Student: The target is PhnG, a phosphonate C-P lyase system protein from Bacillota: MRRRERTEILIQGSEDIAKEFAKEIAMKYKVTVIQKPESALVLLKTRETAKKSLFYLGEMLVTECTVQIQDSIGIGIVKGHREELAQSLAIIDAAYQADLGETRLWSHALENEKKNIQKNLQELNRSILRTKVNFETMDVQ

The starting design is a 69-residue minibinder: QEYSLVSVEIEKLDDGKYLVTAEFIPVDDPSSESIIITFEFKAPRLTPEAISRLLDMVLIYFDVVFGDN

Structure prediction before any mutation:
Amino acid sequence: MRRRERTEILIQGSEDIAKEFAKEIAMKYKVTVIQKPESALVLLKTRETAKKSLFYLGEMLVTECTVQIQDSIGIGIVKGHREELAQSLAIIDAAYQADLGETRLWSHALENEKKNIQKNLQELNRSILRTKVNFETMDVQ
Amino acid sequence: QEYSLVSVEIEKLDDGKYLVTAEFIPVDDPSSESIIITFEFKAPRLTPEAISRLLDMVLIYFDVVFGDN
Repeated sequence: MRRRERTEILIQGSEDIAKEFAKEIAMKYKVTVIQKPESALVLLKTRETAKKSLFYLGEMLVTECTVQIQDSIGIGIVKGHREELAQSLAIIDAAYQADLGETRLWSHALENEKKNIQKNLQELNRSILRTKVNFETMDVQ
Repeated sequence: QEYSLVSVEIEKLDDGKYLVTAEFIPVDDPSSESIIITFEFKAPRLTPEAISRLLDMVLIYFDVVFGDN
């Protein structure tokens, strides 16, 4: 499972899964905080191709956290003010970067949560179609 | 729509603070509008290790912006 996919599962799924994984790692390994959970703003713009003009789209509030386990850096970033989740994501990311044995045991839980997310999205799509609401989701591949 | 990273610009704001501007373009439609993300990066110095972390954050920020909450 790739970094992007597991991070999406941990953000879109139950927050308890991320917290439990991070807790397991923190109980067994030294976690050094490089950047404590902090709010930040991300600025978004587009560049119009014809005139090369910048067009401001807006700002997004995120929570950032950076940790280190052994010689590996982990980065957690999530939309909104979510300090515990950002820290949990950073710890999990560092655990994967350090190739800790616990990460190999998480595969089943992550695959199950992926199925739950897909089921919830299918149920949401059926609800939206019944109300005839145009719903457009942009995804970066 | 798939995007590729085409530039990263770094401006020093203060000791240990940098403004990072990253531009992404659509892979299969170069006439389409690009996406530009700007964020603050903190590090004592831009060592090779810090630059690696900065580039990693560029990609993560792109995923956060275009992912679901």

How does it sit on the target?

Tutor: Every structure and outcome here is computed, and none is measured. The binder's third strand pairs with a target strand, with Ser34, Ile36 and Thr38 making backbone hydrogen bonds to target Arg47, Lys45 and Leu43. Its first helix lays Met57, Ile60, Tyr61, Val64 and Val65 across a largely hydrophobic surface that includes target Val42, Leu44, Met60, Ile75 and Ile77.

Student: What does D63Q do in that helix?

Tutor: Its predicted effect is negative. Gln63 still lies against target Arg4 and adds a hydrogen bond to its backbone, but binder Ser31 loses its bond to target Thr49. Giving up a negative charge beside an arginine may be the cost.

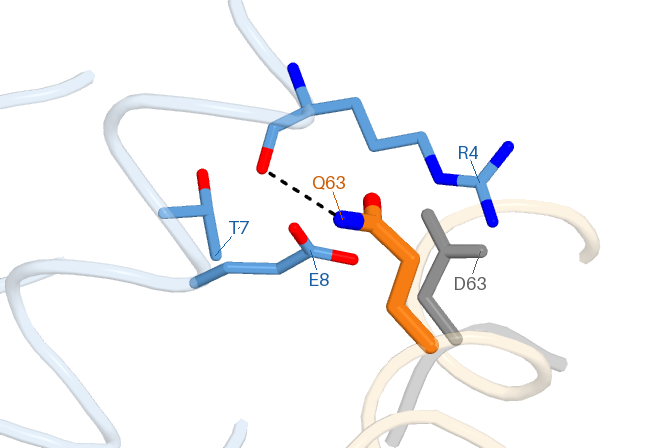
D63Q beside target Arg4, Thr7 and Glu8, with the old side chain gray, the new one orange and target residues blue. In every panel, a dashed line is a polar contact in that particular model; the text goes by what most predictions agree on, which may be fewer bonds.

Student: And E33R, in the loop before the third strand?

Tutor: The predicted effect is neutral. Glu33 only grazes the target, whereas Arg33 forms a salt bridge with target Glu48. That pairing brings no evident benefit, so the starting design remains the running best.

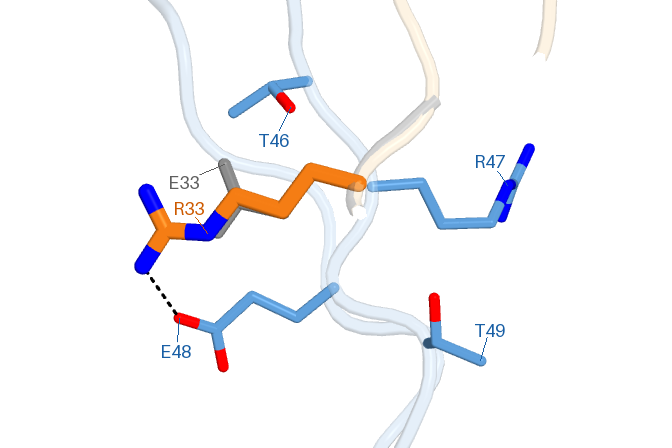
E33R near target Thr46, Arg47, Glu48 and Thr49.

Student: Back in the helix, what about V64A?

Tutor: That comes out negative. Val64 rests against target Ile77 and Lys79, while Ala64 keeps only Ile77. Its binder neighbours pick up contacts, but these apparently cannot make up for the smaller side chain.

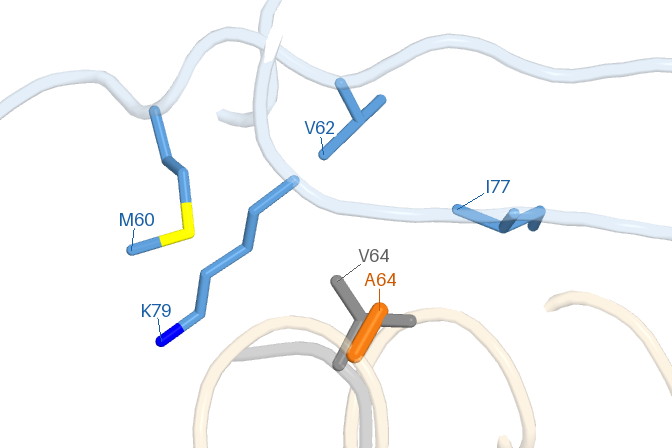
V64A among target Met60, Val62, Ile77 and Lys79.

Student: How does D63I fare?

Tutor: The predicted effect is strongly negative. The binder can no longer be placed reliably, so there are no new contacts to read. Isoleucine removes the charge beside target Arg4, and its branching near the backbone may also suit this helix position poorly.

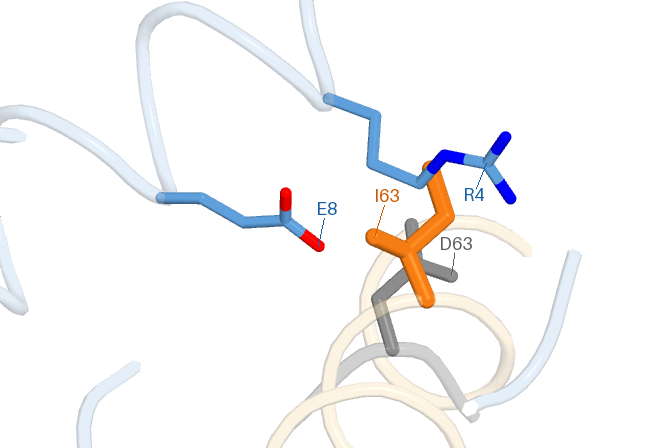
D63I laid onto the earlier design's pose, near target Arg4 and Glu8.

Student: What happens with V64I?

Tutor: The predicted effect is positive, making this the running best. Ile64 keeps target Ile77 and Lys79 and also reaches Met60, although the backbone hydrogen bond to Lys79 goes. Together with the alanine result, this suggests a hydrophobic space that rewards fuller packing.

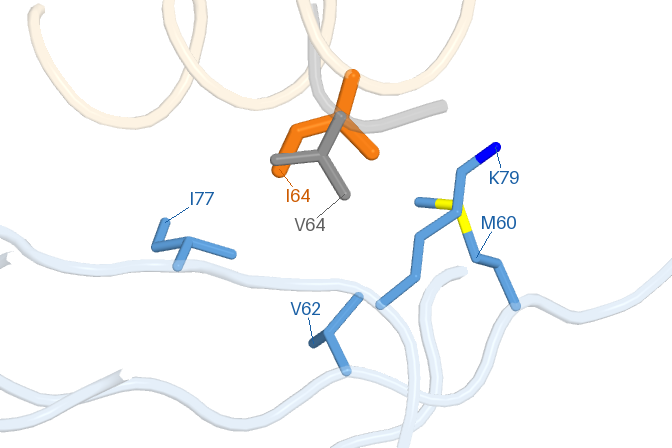
V64I among target Met60, Val62, Ile77 and Lys79.

Student: And E23R, on the second strand?

Tutor: Negative, in the prediction. Glu23 forms a salt bridge with target Arg47, and Arg23 puts a like charge there instead, probably repelling it. Binder Ile36 also loses its contact with that arginine.

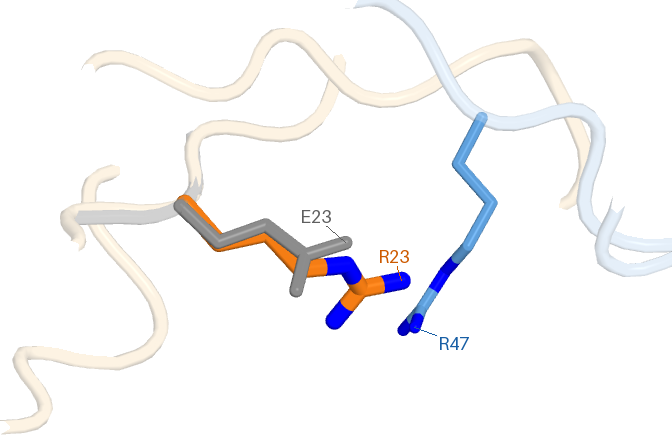
E23R beside target Arg47.

Student: The next round combines I37F and F39Y in the third strand with I60L in the helix. What follows?

Tutor: A large negative effect is predicted. In the running best, Ile37 touches target Leu44, Phe39 brushes target Val42, and Ile60 covers target Ile75 and Ile77. The variant has no trustworthy placement. The new shapes may fit badly, but no single mutation can be blamed.

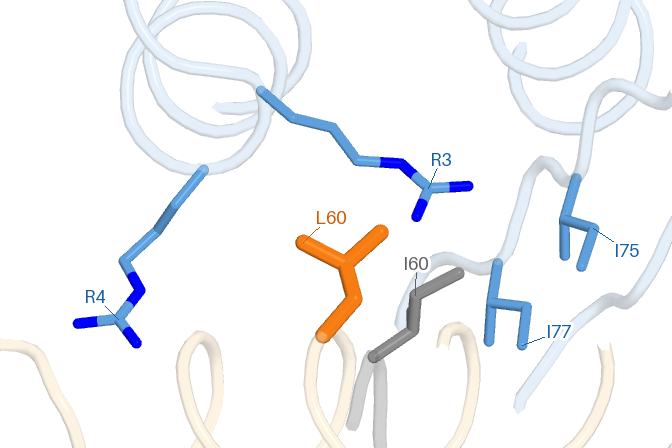
I60L laid onto the earlier design's pose, near target Arg3, Arg4, Ile75 and Ile77.

Student: What does D63T do?

Tutor: Its predicted effect is strongly negative. Asp63 has a salt bridge with target Arg4 in the running best, and Thr63 touches target Glu8 instead. All three replacements remove the charge, which probably matters, and the two that branch near the backbone fare worst.

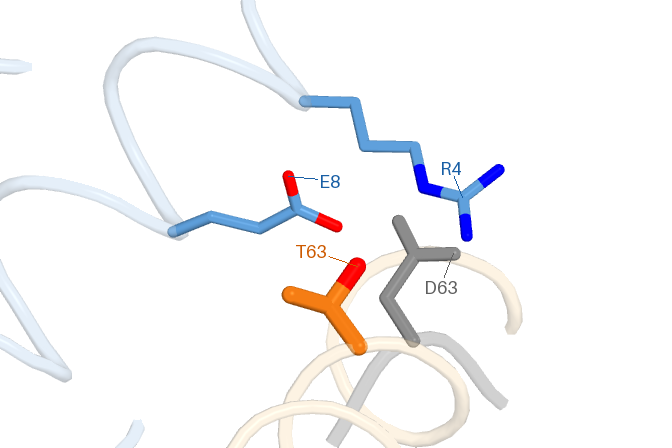
D63T near target Arg4 and Glu8.

Student: How about I36K, in the pairing strand?

Tutor: The prediction is negative. Lys36 preserves the backbone bond to target Lys45 but loses isoleucine's packing against target Lys45 and Arg47, and brings a positive charge close to the latter. The long carbon stems of those residues seem to prefer a nonpolar neighbour.

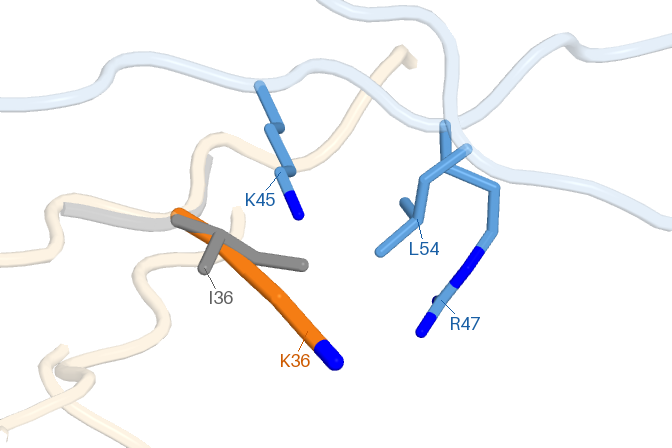
I36K beside target Lys45, Arg47 and Leu54.

Student: And E33P in the loop, with E49S in the helix?

Tutor: Together they have a positive predicted effect, and both carry forward. Glu33 hydrogen-bonds to target Thr46 and leans on target Arg47, whereas Pro33 only skims that stretch. Binder position 49 has no lasting contact either way. The contacts don't explain the gain, though proline might stiffen the loop.

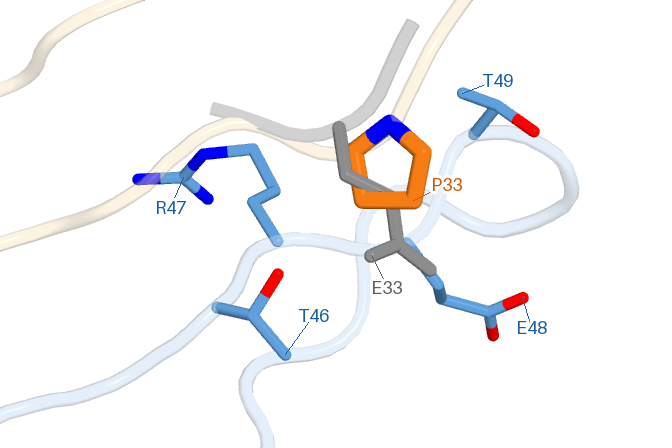
E33P near target Thr46, Arg47, Glu48 and Thr49.

Student: What about T38E, in the pairing strand?

Tutor: The predicted effect is positive, and it joins the running best. Binder Glu38 retains the backbone bond to target Leu43, now also packs against that residue, and forms a salt bridge with target Lys45. Those added contacts likely reinforce the strand pairing.

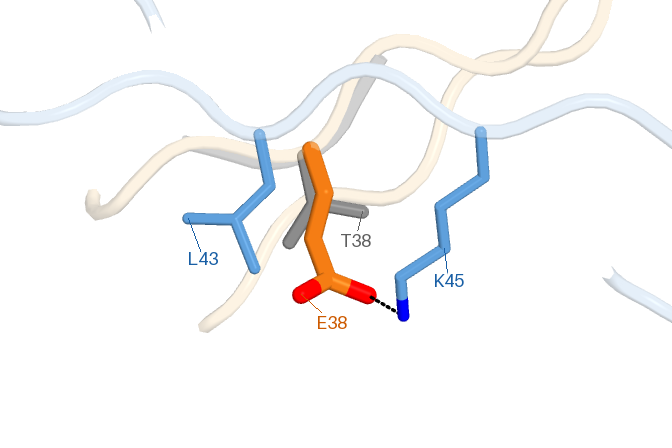
T38E beside target Leu43 and Lys45.

Student: What comes of Y61L in the helix, with D68N and N69Q in the tail?

Tutor: Essentially no predicted change, so none is kept. Leu61 holds target Val42 and Ile77 but loses tyrosine's contact with target Val62 and hydrogen bond to target Glu64. Asn68 trades target Gln12 for Glu8, and Gln69 adds a bond to the backbone of target Ile77. Gains and losses may cancel.

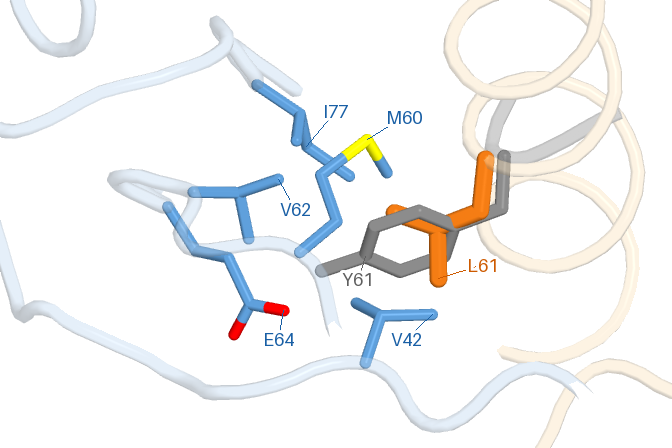
Y61L among target Val42, Val62, Glu64 and Ile77.

Student: And I36K on the present running best?

Tutor: Here the predicted effect is strongly negative. Lys36 again keeps the backbone bond without the packing. Binder Glu23 and Ser34 also lose their salt bridge and backbone bond to target Arg47, suggesting that the disturbance spreads.

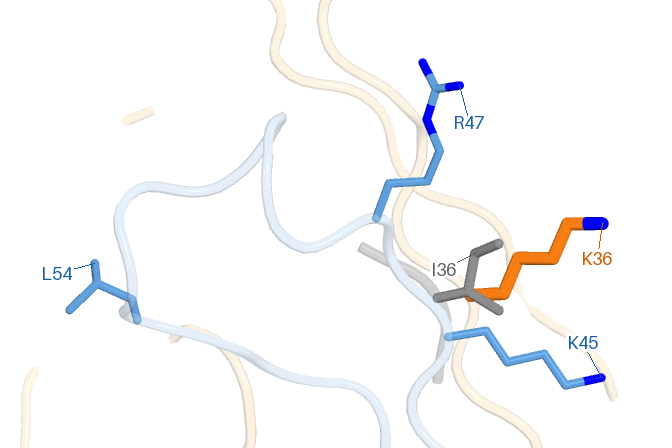
I36K near target Lys45, Arg47 and Leu54.

Student: How does I36V do alongside N69Q?

Tutor: The pair is neutral in the prediction and is not carried forward. Val36 keeps its backbone bond and packing with target Lys45 but lets go of Arg47, while Gln69 adds contact with target Val78 and Lys79. A smaller nonpolar residue seems tolerable at binder position 36.

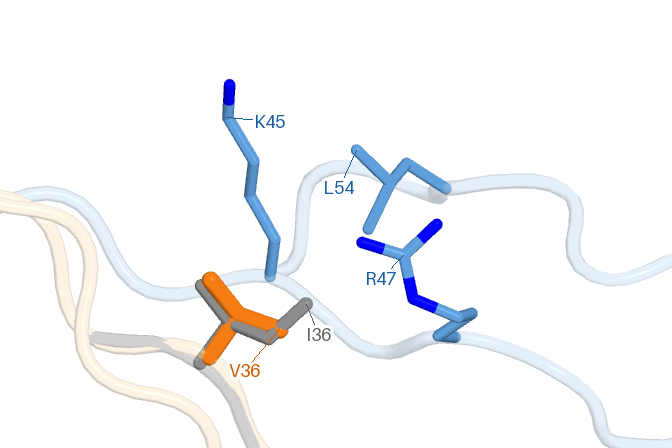
I36V beside target Lys45, Arg47 and Leu54.

Student: What about E23K, I36F and I64V in one round?

Tutor: Their predicted effect is negative, and large. Phe36 touches more of the target, adding Thr46 and Leu54, but Lys23 loses the salt bridge to target Arg47 and Val64 no longer reaches target Met60. Earlier rounds make both losses plausible causes, though phenylalanine's share is unknown.

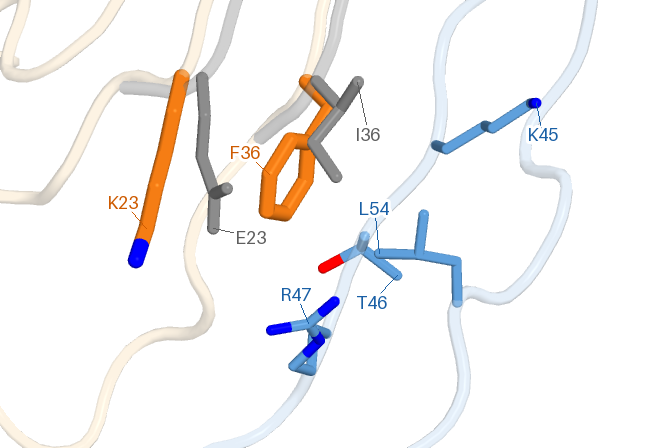
I36F and E23K near target Lys45, Thr46, Arg47 and Leu54.

Student: And I36V with the helix mutations S52R and V65A?

Tutor: This set has a positive predicted effect and becomes the running best. Val36 trades target Arg47 for Leu54, and Ala65 touches target Met60 as well as Leu44. Binder position 52 makes no consistent contact before or after. Binder Arg53 and Phe66 gain packing while Ile37 and Tyr61 lose some, so the helix may settle differently. The credit cannot be divided.

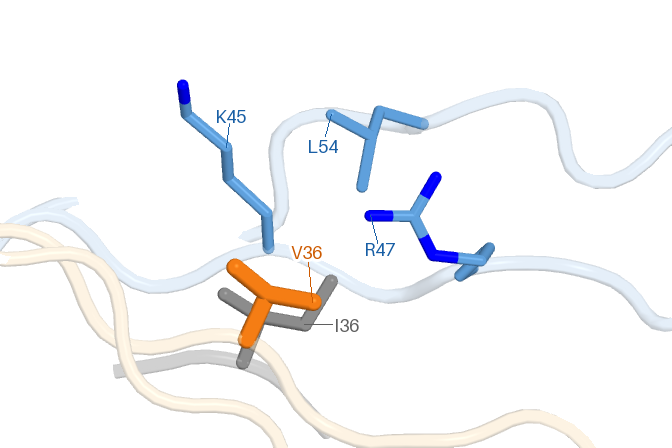
I36V near target Lys45, Arg47 and Leu54.

Student: What do K17I on the second strand, Y61I and N69Q do?

Tutor: The predicted effect is neutral, leaving the running best in place. Ile61 keeps target Val42 and Ile77 without the hydrogen bond to target Glu64, and binder Ile64 loses target Lys79. Neither Ile17 nor Gln69 engages the target steadily. Tyrosine's hydrogen bond again looks dispensable, at least in combination.

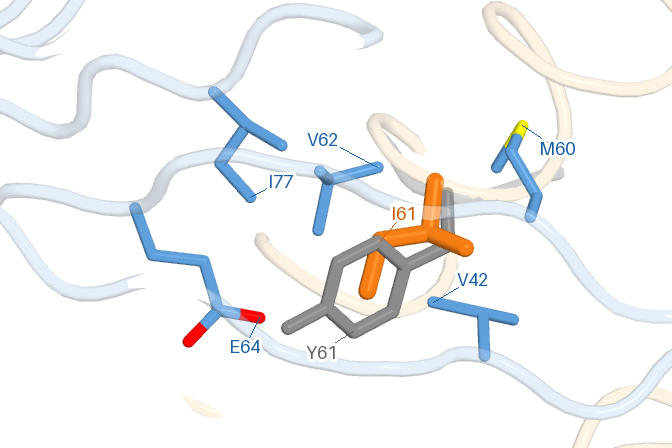
Y61I among target Val42, Val62, Glu64 and Ile77.

Student: Which design is best overall?

Tutor: The one carrying E33P, I36V, T38E, E49S, S52R, V64I and V65A: QEYSLVSVEIEKLDDGKYLVTAEFIPVDDPSSPSIVIEFEFKAPRLTPSAIRRLLDMVLIYFDIAFGDN

Relative to the start, the predicted effect is strongly positive, and the interface is modelled with confidence.

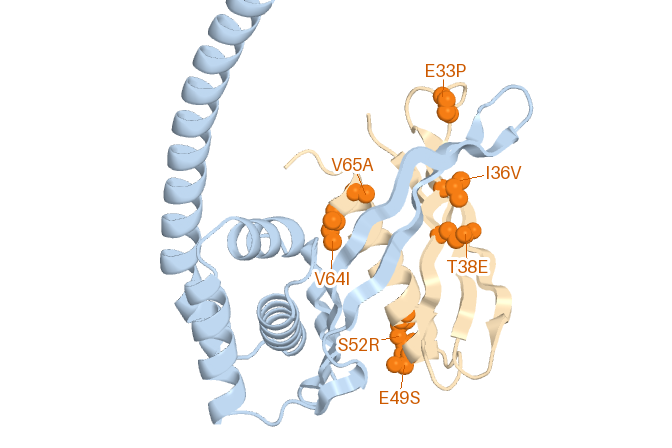
The final complex, with the target pale blue, the binder pale orange and side chains that differ from the start as orange spheres.

Student: So what does this target want from a binder?

Tutor: The predictions favor a strand paired through binder positions 34, 36 and 38, with valine or isoleucine at 36. They favor acids facing the target's basic residues: binder Glu23, Glu38, Asp56 and Asp63 against target Arg47, Lys45, Arg3 and Arg4, respectively. The helix should cover the hydrophobic surface through binder positions 57, 60, 61, 64 and 65, with isoleucine preferred at 64, some freedom among hydrophobic residues at 61, and room for alanine at 65. They disfavor positive charges at binder positions 23 and 36, shrinking Ile64, replacing Asp63 with an uncharged residue, and the combination of I37F, F39Y and I60L.